Reading a minibinder's interface with ribosomal protein L7/L12

The binder covers a mostly helical face of the 50S ribosomal protein L7/L12 from Dietzia timorensis, where lysines and an arginine border a small hydrophobic patch. All structures and binding effects here are computed, and none has been tested by experiment.

Target: MFGFNDSARRIHRLEAQVAAHEQTIAQLCEKLGIEPTRSSAPTIVATGAPLADEEKRLLGEGKKIGAIKAYRERTGANLVDAKEAVEGGL

Starting binder, 91 residues: SSEIEELEKKINEIAAAAAAAKSKEDLKKLKKEAEYLFDKNAHFIAERIKKMKKAKGKDEKEELEEEIRQLEALGERLLDIIDAIDAKLDA

Structure prediction before any mutation:
Amino acid sequence: MFGFNDSARRIHRLEAQVAAHEQTIAQLCEKLGIEPTRSSAPTIVATGAPLADEEKRLLGEGKKIGAIKAYRERTGANLVDAKEAVEGGL
Amino acid sequence: SSEIEELEKKINEIAAAAAAAKSKEDLKKLKKEAEYLFDKNAHFIAERIKKMKKAKGKDEKEELEEEIRQLEALGERLLDIIDAIDAKLDA
């Protein structure tokens, strides 16, 4: 299976795009007076997703901020959620 | 807000000092300071998120969203600064 890490990264980016589109749809539905059939809050932001081996490696090297950056790139998490996920793996 | 402006000023100072730093001791000190600001920045974001959940007016929500965007941008700058400091320390 070529590009396994690349495929996972693409899936996370697509999930982030879907969340952004659902947010936009919810905003448009509010303006049009239509009740959306889905939650207005994004459900794809991966709060609490486990650390990957790369992030664990960076933590083992004492590079907490590097681990946070890698986690965000992989999951699309915001800064607060990524910080909490990485600090929880300490 | 004045918290965001003060934070940005401190970030600019750390960025300039890290670029000019000549010793690993100075870089380690700057890294600790940048990590402290990163934690403080995350606290400011969490506060605005709590206020936004309770906000009832459109204007209040829009102001809080703008402040969160500004704080997230500052957090990204801090991540980049710390990464650059670590790169120098590993050199």
């Amino acid at each position: 299976m070529f590009g396994f890490n690349d495929s996972a990264r693409r899936i996370h980016r697509l999930e982030a795009q879907v969340a952004a589109h659902e947010q936009t749809i919810a905003q448009l539905c509010e303006k049009l007076g239509i009740e959306p059939t889905r939650s207005s809050a994004p459900t794809i932001v991966a709060t609490g997703a486990p650390l990957a081996d790369e992030e664990k490696r960076l933590l083992g090297e004492g590079k907490k901020i590097g681990a946070i950056k890698a986690y965000r790139e992989r999951t699309g998490a915001n800064l607060v959620d990524a910080k909490e996920a990485v600090e929880g793996g300490l | 807000s004045s918290e965001i402006e003060e934070l940005e000023k401190k970030i600019n100072e750390i960025a300039a000092a890290a670029a000019a730093a000549k010793s690993k001791e100075d870089l380690k000190k700057l890294k600790k300071e940048a990590e402290y600001l990163f934690d403080k920045n995350a606290h400011f974001i969490a506060e605005r998120i709590k206020k936004m959940k309770k906000a009832k007016g459109k204007d209040e929500k829009e102001e809080l969203e703008e402040e969160i965007r500004q704080l997230e941008a500052l957090g990204e700058r801090l991540l980049d600064i710390i990464d650059a400091i670590d790169a120098k320390l590993d050199a």

The binder's second helix lays F38 against target I65, I68 and L79, while its third offers acidic side chains to target K63, K69 and R72. Each candidate changes the baseline, the best binder so far, and replaces it only by improving on it.

True or false: E72->W with D90->S would outperform the baseline. Prediction: false, it would underperform. Binder E72 grazes target N78 and L79, and D90 forms a salt bridge with target K63. Serine cannot supply that charge, but the candidate has no reliable pose to reveal which change matters.

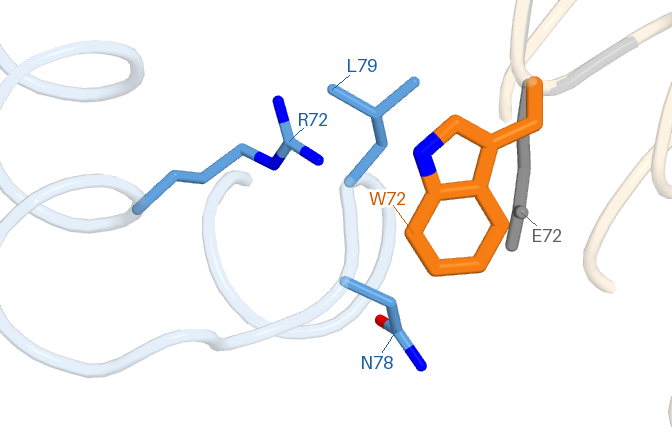
E72->W overlaid on the baseline pose near target R72, N78 and L79, with the old side chain gray, the new one orange and target residues blue. The close-ups each come from a single predicted structure, whose polar contacts are dashed; the text follows the consensus of the predictions, so the two can differ.

Which direction does binding move with F38->Y, E76->P, D83->S and D90->E? Prediction: downward. Binder E76 and D83 pair with target R72 and K69. Both charges go, and proline tends to disrupt helices. These are plausible costs, though the pose is uncertain.

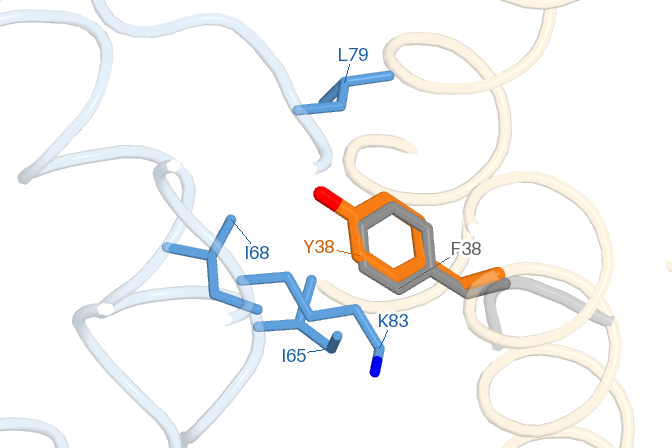
F38->Y overlaid on the baseline pose, with target I65, I68, L79 and K83.

Would D39->Q, I45->V and D86->E make a stronger or weaker binder? Prediction: weaker. Binder D39 pairs with target K83, I45 rests on target V80, and D86 has no regular partner. Losing a charge and shortening a hydrophobic side chain may both hurt, but no dependable pose confirms it.

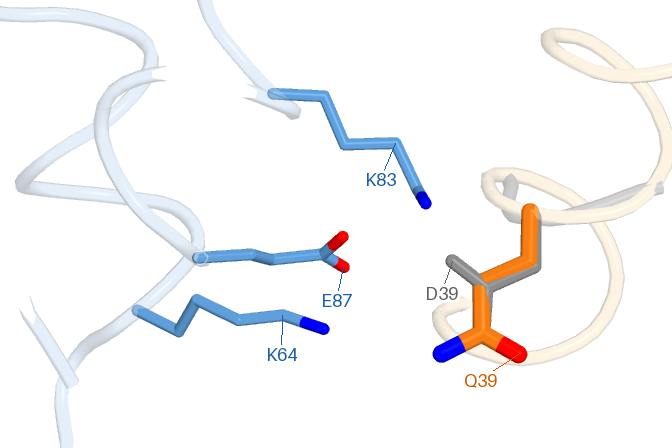
D39->Q overlaid on the baseline pose, with target K64, K83 and E87.

D80->S with D86->E: keep or toss? Prediction: either, as binding is about the same. Serine gives up the charge that binder D80 presents to target K69. With the pose unresolved, the tie is unexplained, and the baseline stays.

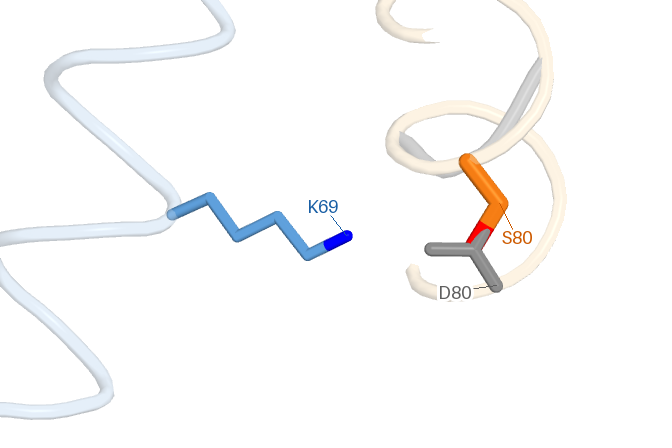
D80->S overlaid on the baseline pose, with target K69.

Is a candidate with E35->V, F38->L, D39->Q and I82->V likely to gain or lose affinity? Prediction: neither, affinity probably holds. Binder E35, F38 and I82 all lean on target I65, and their replacements are hydrophobic, which may suit it. The new pose is too doubtful to say more.

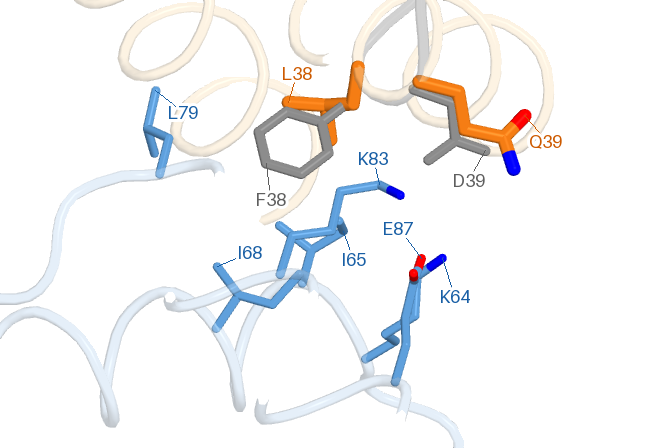
D39->Q and F38->L overlaid on the baseline pose, with target I65, I68, L79, K83 and E87.

Does R69->G with L79->E retain, exceed or fall short of the baseline's binding? Prediction: it exceeds it by far. Binder L79 touches target L79, whereas the new glutamate lies along target I65 and K69 and forms a salt bridge with target R72. Binder E76 and D86 also gain packing on target R72 and K63, respectively. Binder position 69 has no lasting contact either way. An added acid beside basic residues is an attractive explanation, though the glycine may contribute. Both changes enter the baseline.

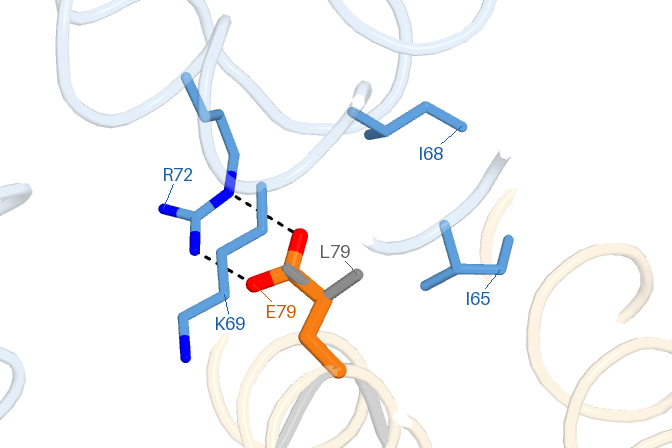
L79->E with the old binder overlaid on the new pose, beside target I65, I68, K69 and R72.

True or false: E35->Y, F38->Q, D39->E and E76->D would outperform this new baseline. Prediction: false, it would do far worse. Polar glutamine replaces the binder's ring on the hydrophobic patch, and aspartate shortens the reach toward target R72. Either could hurt, but no convincing pose emerges.

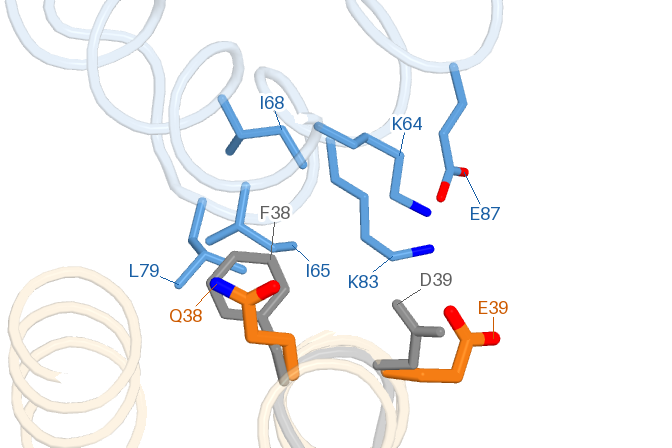
D39->E and F38->Q overlaid on the baseline pose, with target I65, I68, L79, K83 and E87.

Where does binding go with D39->R, I45->F, A46->V and D86->Y? Prediction: sharply downward. Arginine puts a positive charge where binder D39 pairs with target K83, and the other changes add bulk near target V80 and K63. Repulsion and crowding are only guesses, since the pose is unsettled.

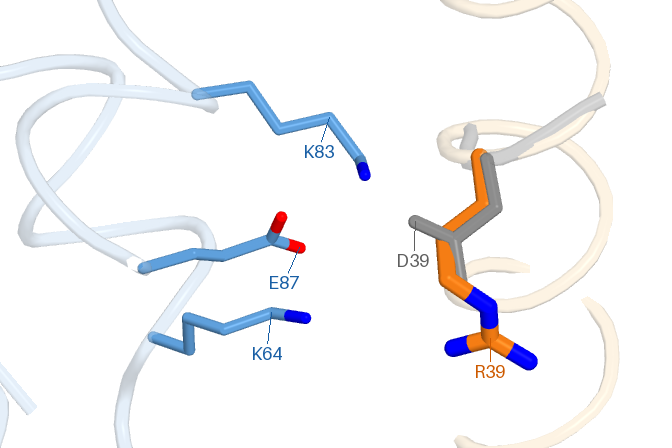
D39->R overlaid on the baseline pose, with target K64, K83 and E87.

Stronger or weaker with E72->R and D80->N? Prediction: much weaker. Binder position 72 still just brushes target N78, while position 80 trades its salt bridge with target K69 for a hydrogen bond. Together the changes make the binder more positive, which probably suits this basic surface poorly.

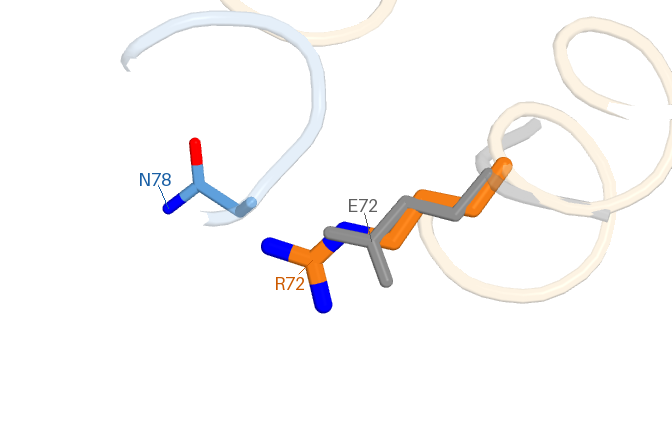
E72->R beside target N78.

I45->M, E79->W, D83->S and D90->Y: keep or toss? Prediction: toss, as binding worsens greatly. The candidate removes the binder's acids facing target R72, K69 and K63. That loss of complementary charge is a likely cause, although no trustworthy pose is found.

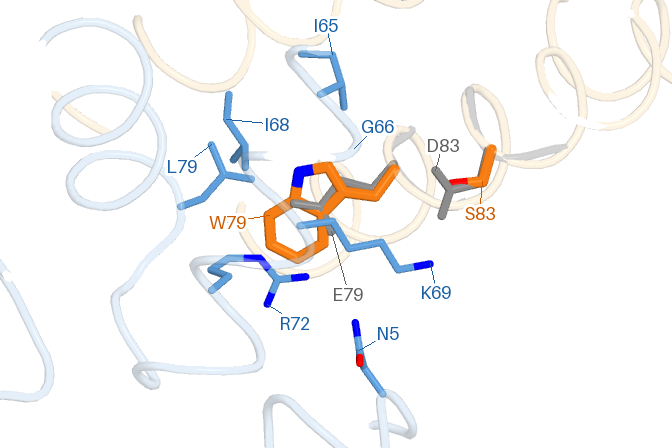
E79->W and D83->S overlaid on the baseline pose, with target I65, I68, K69, R72 and L79.

Should we expect E66->S, E76->F and D83->E to gain or lose affinity? Prediction: a gain. Binder position 76 gives up its salt bridge with target R72, but the ring packs against that arginine and target L79. Binder E83 keeps the pairing with target K69, and position 66 stays out of contact. Added nonpolar contact may help, though no change is tested alone. All three are carried forward.

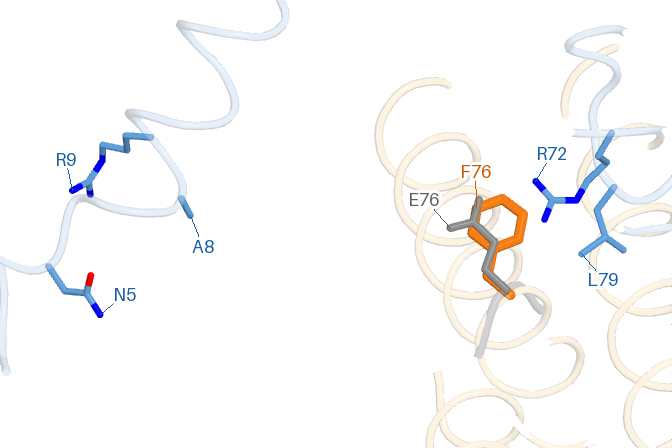
E76->F with target N5, A8, R9, R72 and L79.

Do F38->Y, E72->G, D80->P and I82->L retain, exceed or fall short of the baseline's binding? Prediction: they fall far short. The binder shifts: Y38 stays on the patch but loses the ring's contact with target K83, L82 still meets target I65, and P80 loses the bridge to target K69. Glycine and proline may also destabilize the third helix. New contacts from binder K31 to the target G62 backbone and D39 to target K83 apparently cannot compensate.

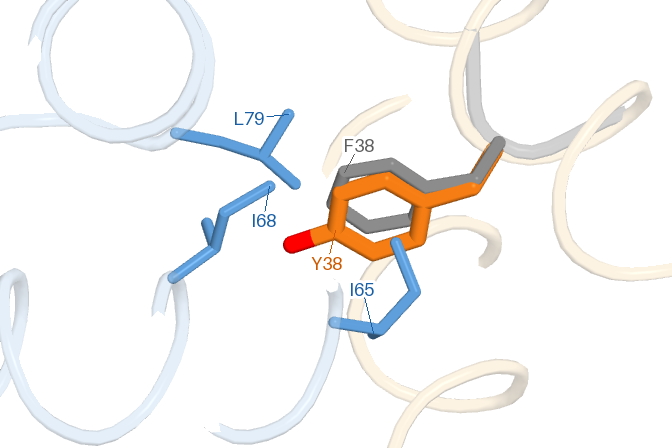
F38->Y with the old binder overlaid on the new pose, beside target I65, I68 and L79.

True or false: N41->D, I49->Q, K51->R and F76->S would outperform the baseline. Prediction: true, it would. Binder S76 replaces the ring's packing with a hydrogen bond to target R72. Binder D41 now grazes target L79, Q49 grazes target N78 and V80, and R51 makes no contact. Meanwhile, binder E72 gains a salt bridge to target R72 and a hydrogen bond to the target L79 backbone, and I45 gains packing on that leucine, though F38 leaves target K83. The small serine may let its neighbors settle in, but the credit belongs to the set, which becomes the baseline.

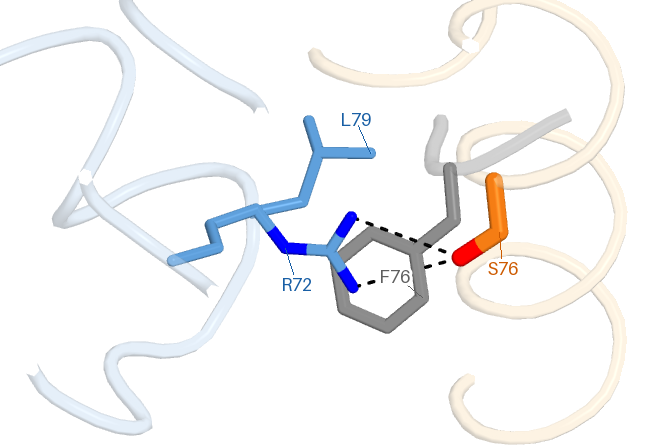
F76->S with target R72 and L79.

Which way does binding move with E8->A, Y36->R and K58->R? Prediction: nowhere, it stays about flat. None of these binder positions has a persistent target contact beforehand, and afterward R58 only skims target F2. The baseline stands.

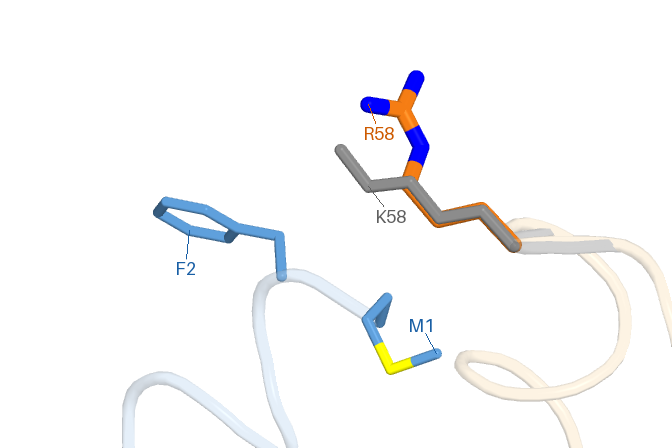
K58->R with the old binder overlaid on the new pose, near target M1 and F2.

Would you call the binder stronger or weaker after I11->A and E25->R? Prediction: neither, it is comparable. These positions, in the binder's first and second helices, are off the interface before and after, which probably explains the tie.

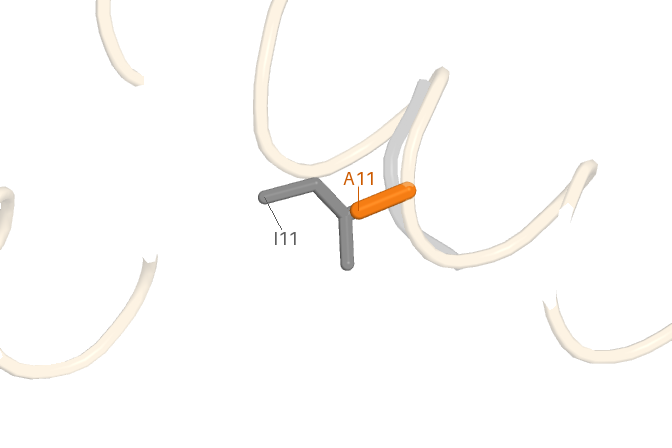
I11->A, with no target residue near enough to draw.

F38->H, Q49->I, E72->D and E79->Q: keep or toss? Prediction: toss, as binding worsens. In a shifted pose, binder H38 still covers the patch but is more polar, and I49 loses touch with the target. Binder D72 keeps the bridge to target R72, yet loses the packing on target N78 and L79 and the backbone hydrogen bond. Binder Q79 offers target R72 a hydrogen bond in place of a salt bridge. Side-chain length and charge both seem to matter here.

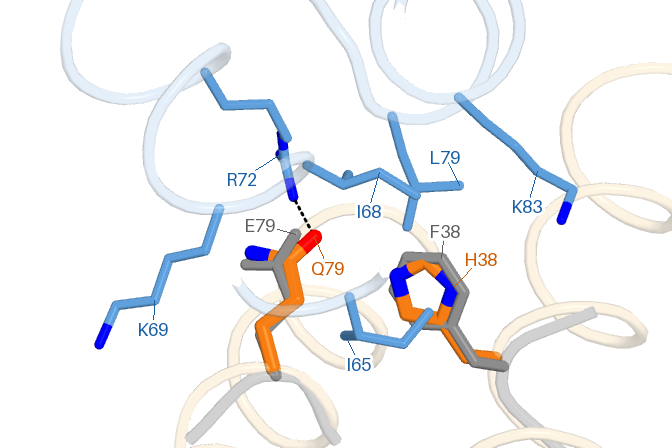
E79->Q and F38->H with target I65, I68, K69, R72, L79 and K83.

Is affinity likely to rise or fall with F38->I, I45->L and Q49->N? Prediction: a steep fall. Binder L45 and N49 preserve their predecessors' contacts, but I38 reaches only target I65, abandoning I68 and L79. Binder E72 also slips off target L79. Poorer coverage of the patch is the likeliest explanation.

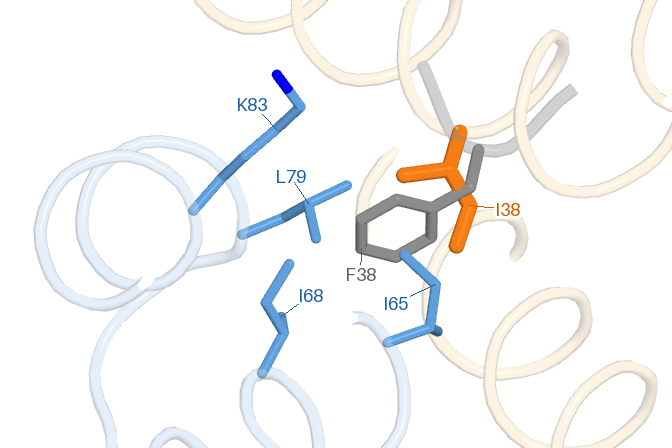
F38->I with target I65, I68, L79 and K83.

Does H43->R with E65->S retain, exceed or fall short of the baseline's binding? Prediction: it roughly retains it. Neither binder position engages the target steadily, before or after, and the baseline is unchanged.

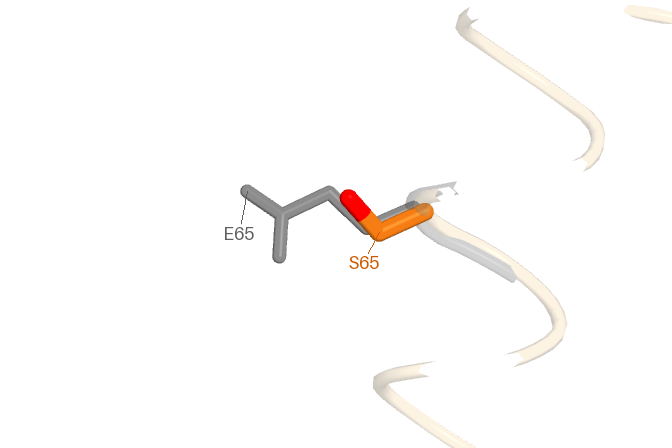
E65->S, with no target residue within drawing distance.

The best design overall carries N41->D, I49->Q, K51->R, E66->S, R69->G, E76->S (by way of phenylalanine), L79->E and D83->E. It is predicted to bind far better than the start, with a confidently modeled interface.

Final binder: SSEIEELEKKINEIAAAAAAAKSKEDLKKLKKEAEYLFDKDAHFIAERQKRMKKAKGKDEKEELESEIGQLEALGSRLEDIIEAIDAKLDA

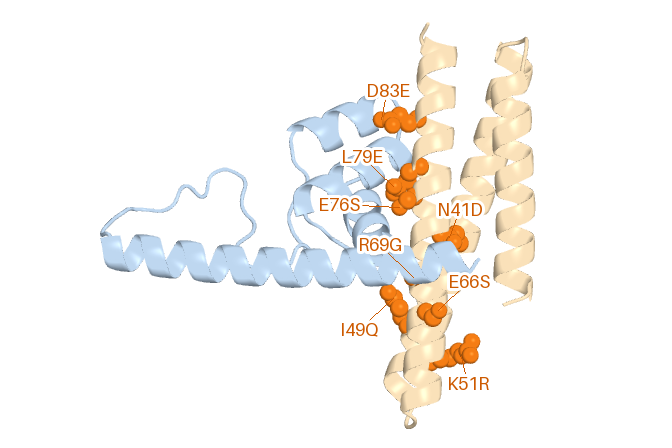
The final complex, with the target pale blue, the binder pale orange and side chains that differ from the start as orange spheres.

So what does this target want? The predictions favor a hydrophobic center ringed by acids. Binder F38 spans target I65, I68 and L79, supported by I45 on target L79 and V80 and by I82 on target I65. No candidate replacing F38 improves, although one with leucine ties with the start.

Around that center, the models favor binder glutamates at 72 and 79 for target R72, D80 and E83 for target K69, D39 for target K83, and D86 and D90 near target K63. Binder position 76 needs no charge, and a small hydrogen-bonding serine serves in the best design.

The predictions argue against proline in the third helix, positive charges facing the basic rim, removing several interface acids at once, and polar or poorly reaching side chains at binder position 38. Because the changes come in groups, these preferences for individual positions remain inferences.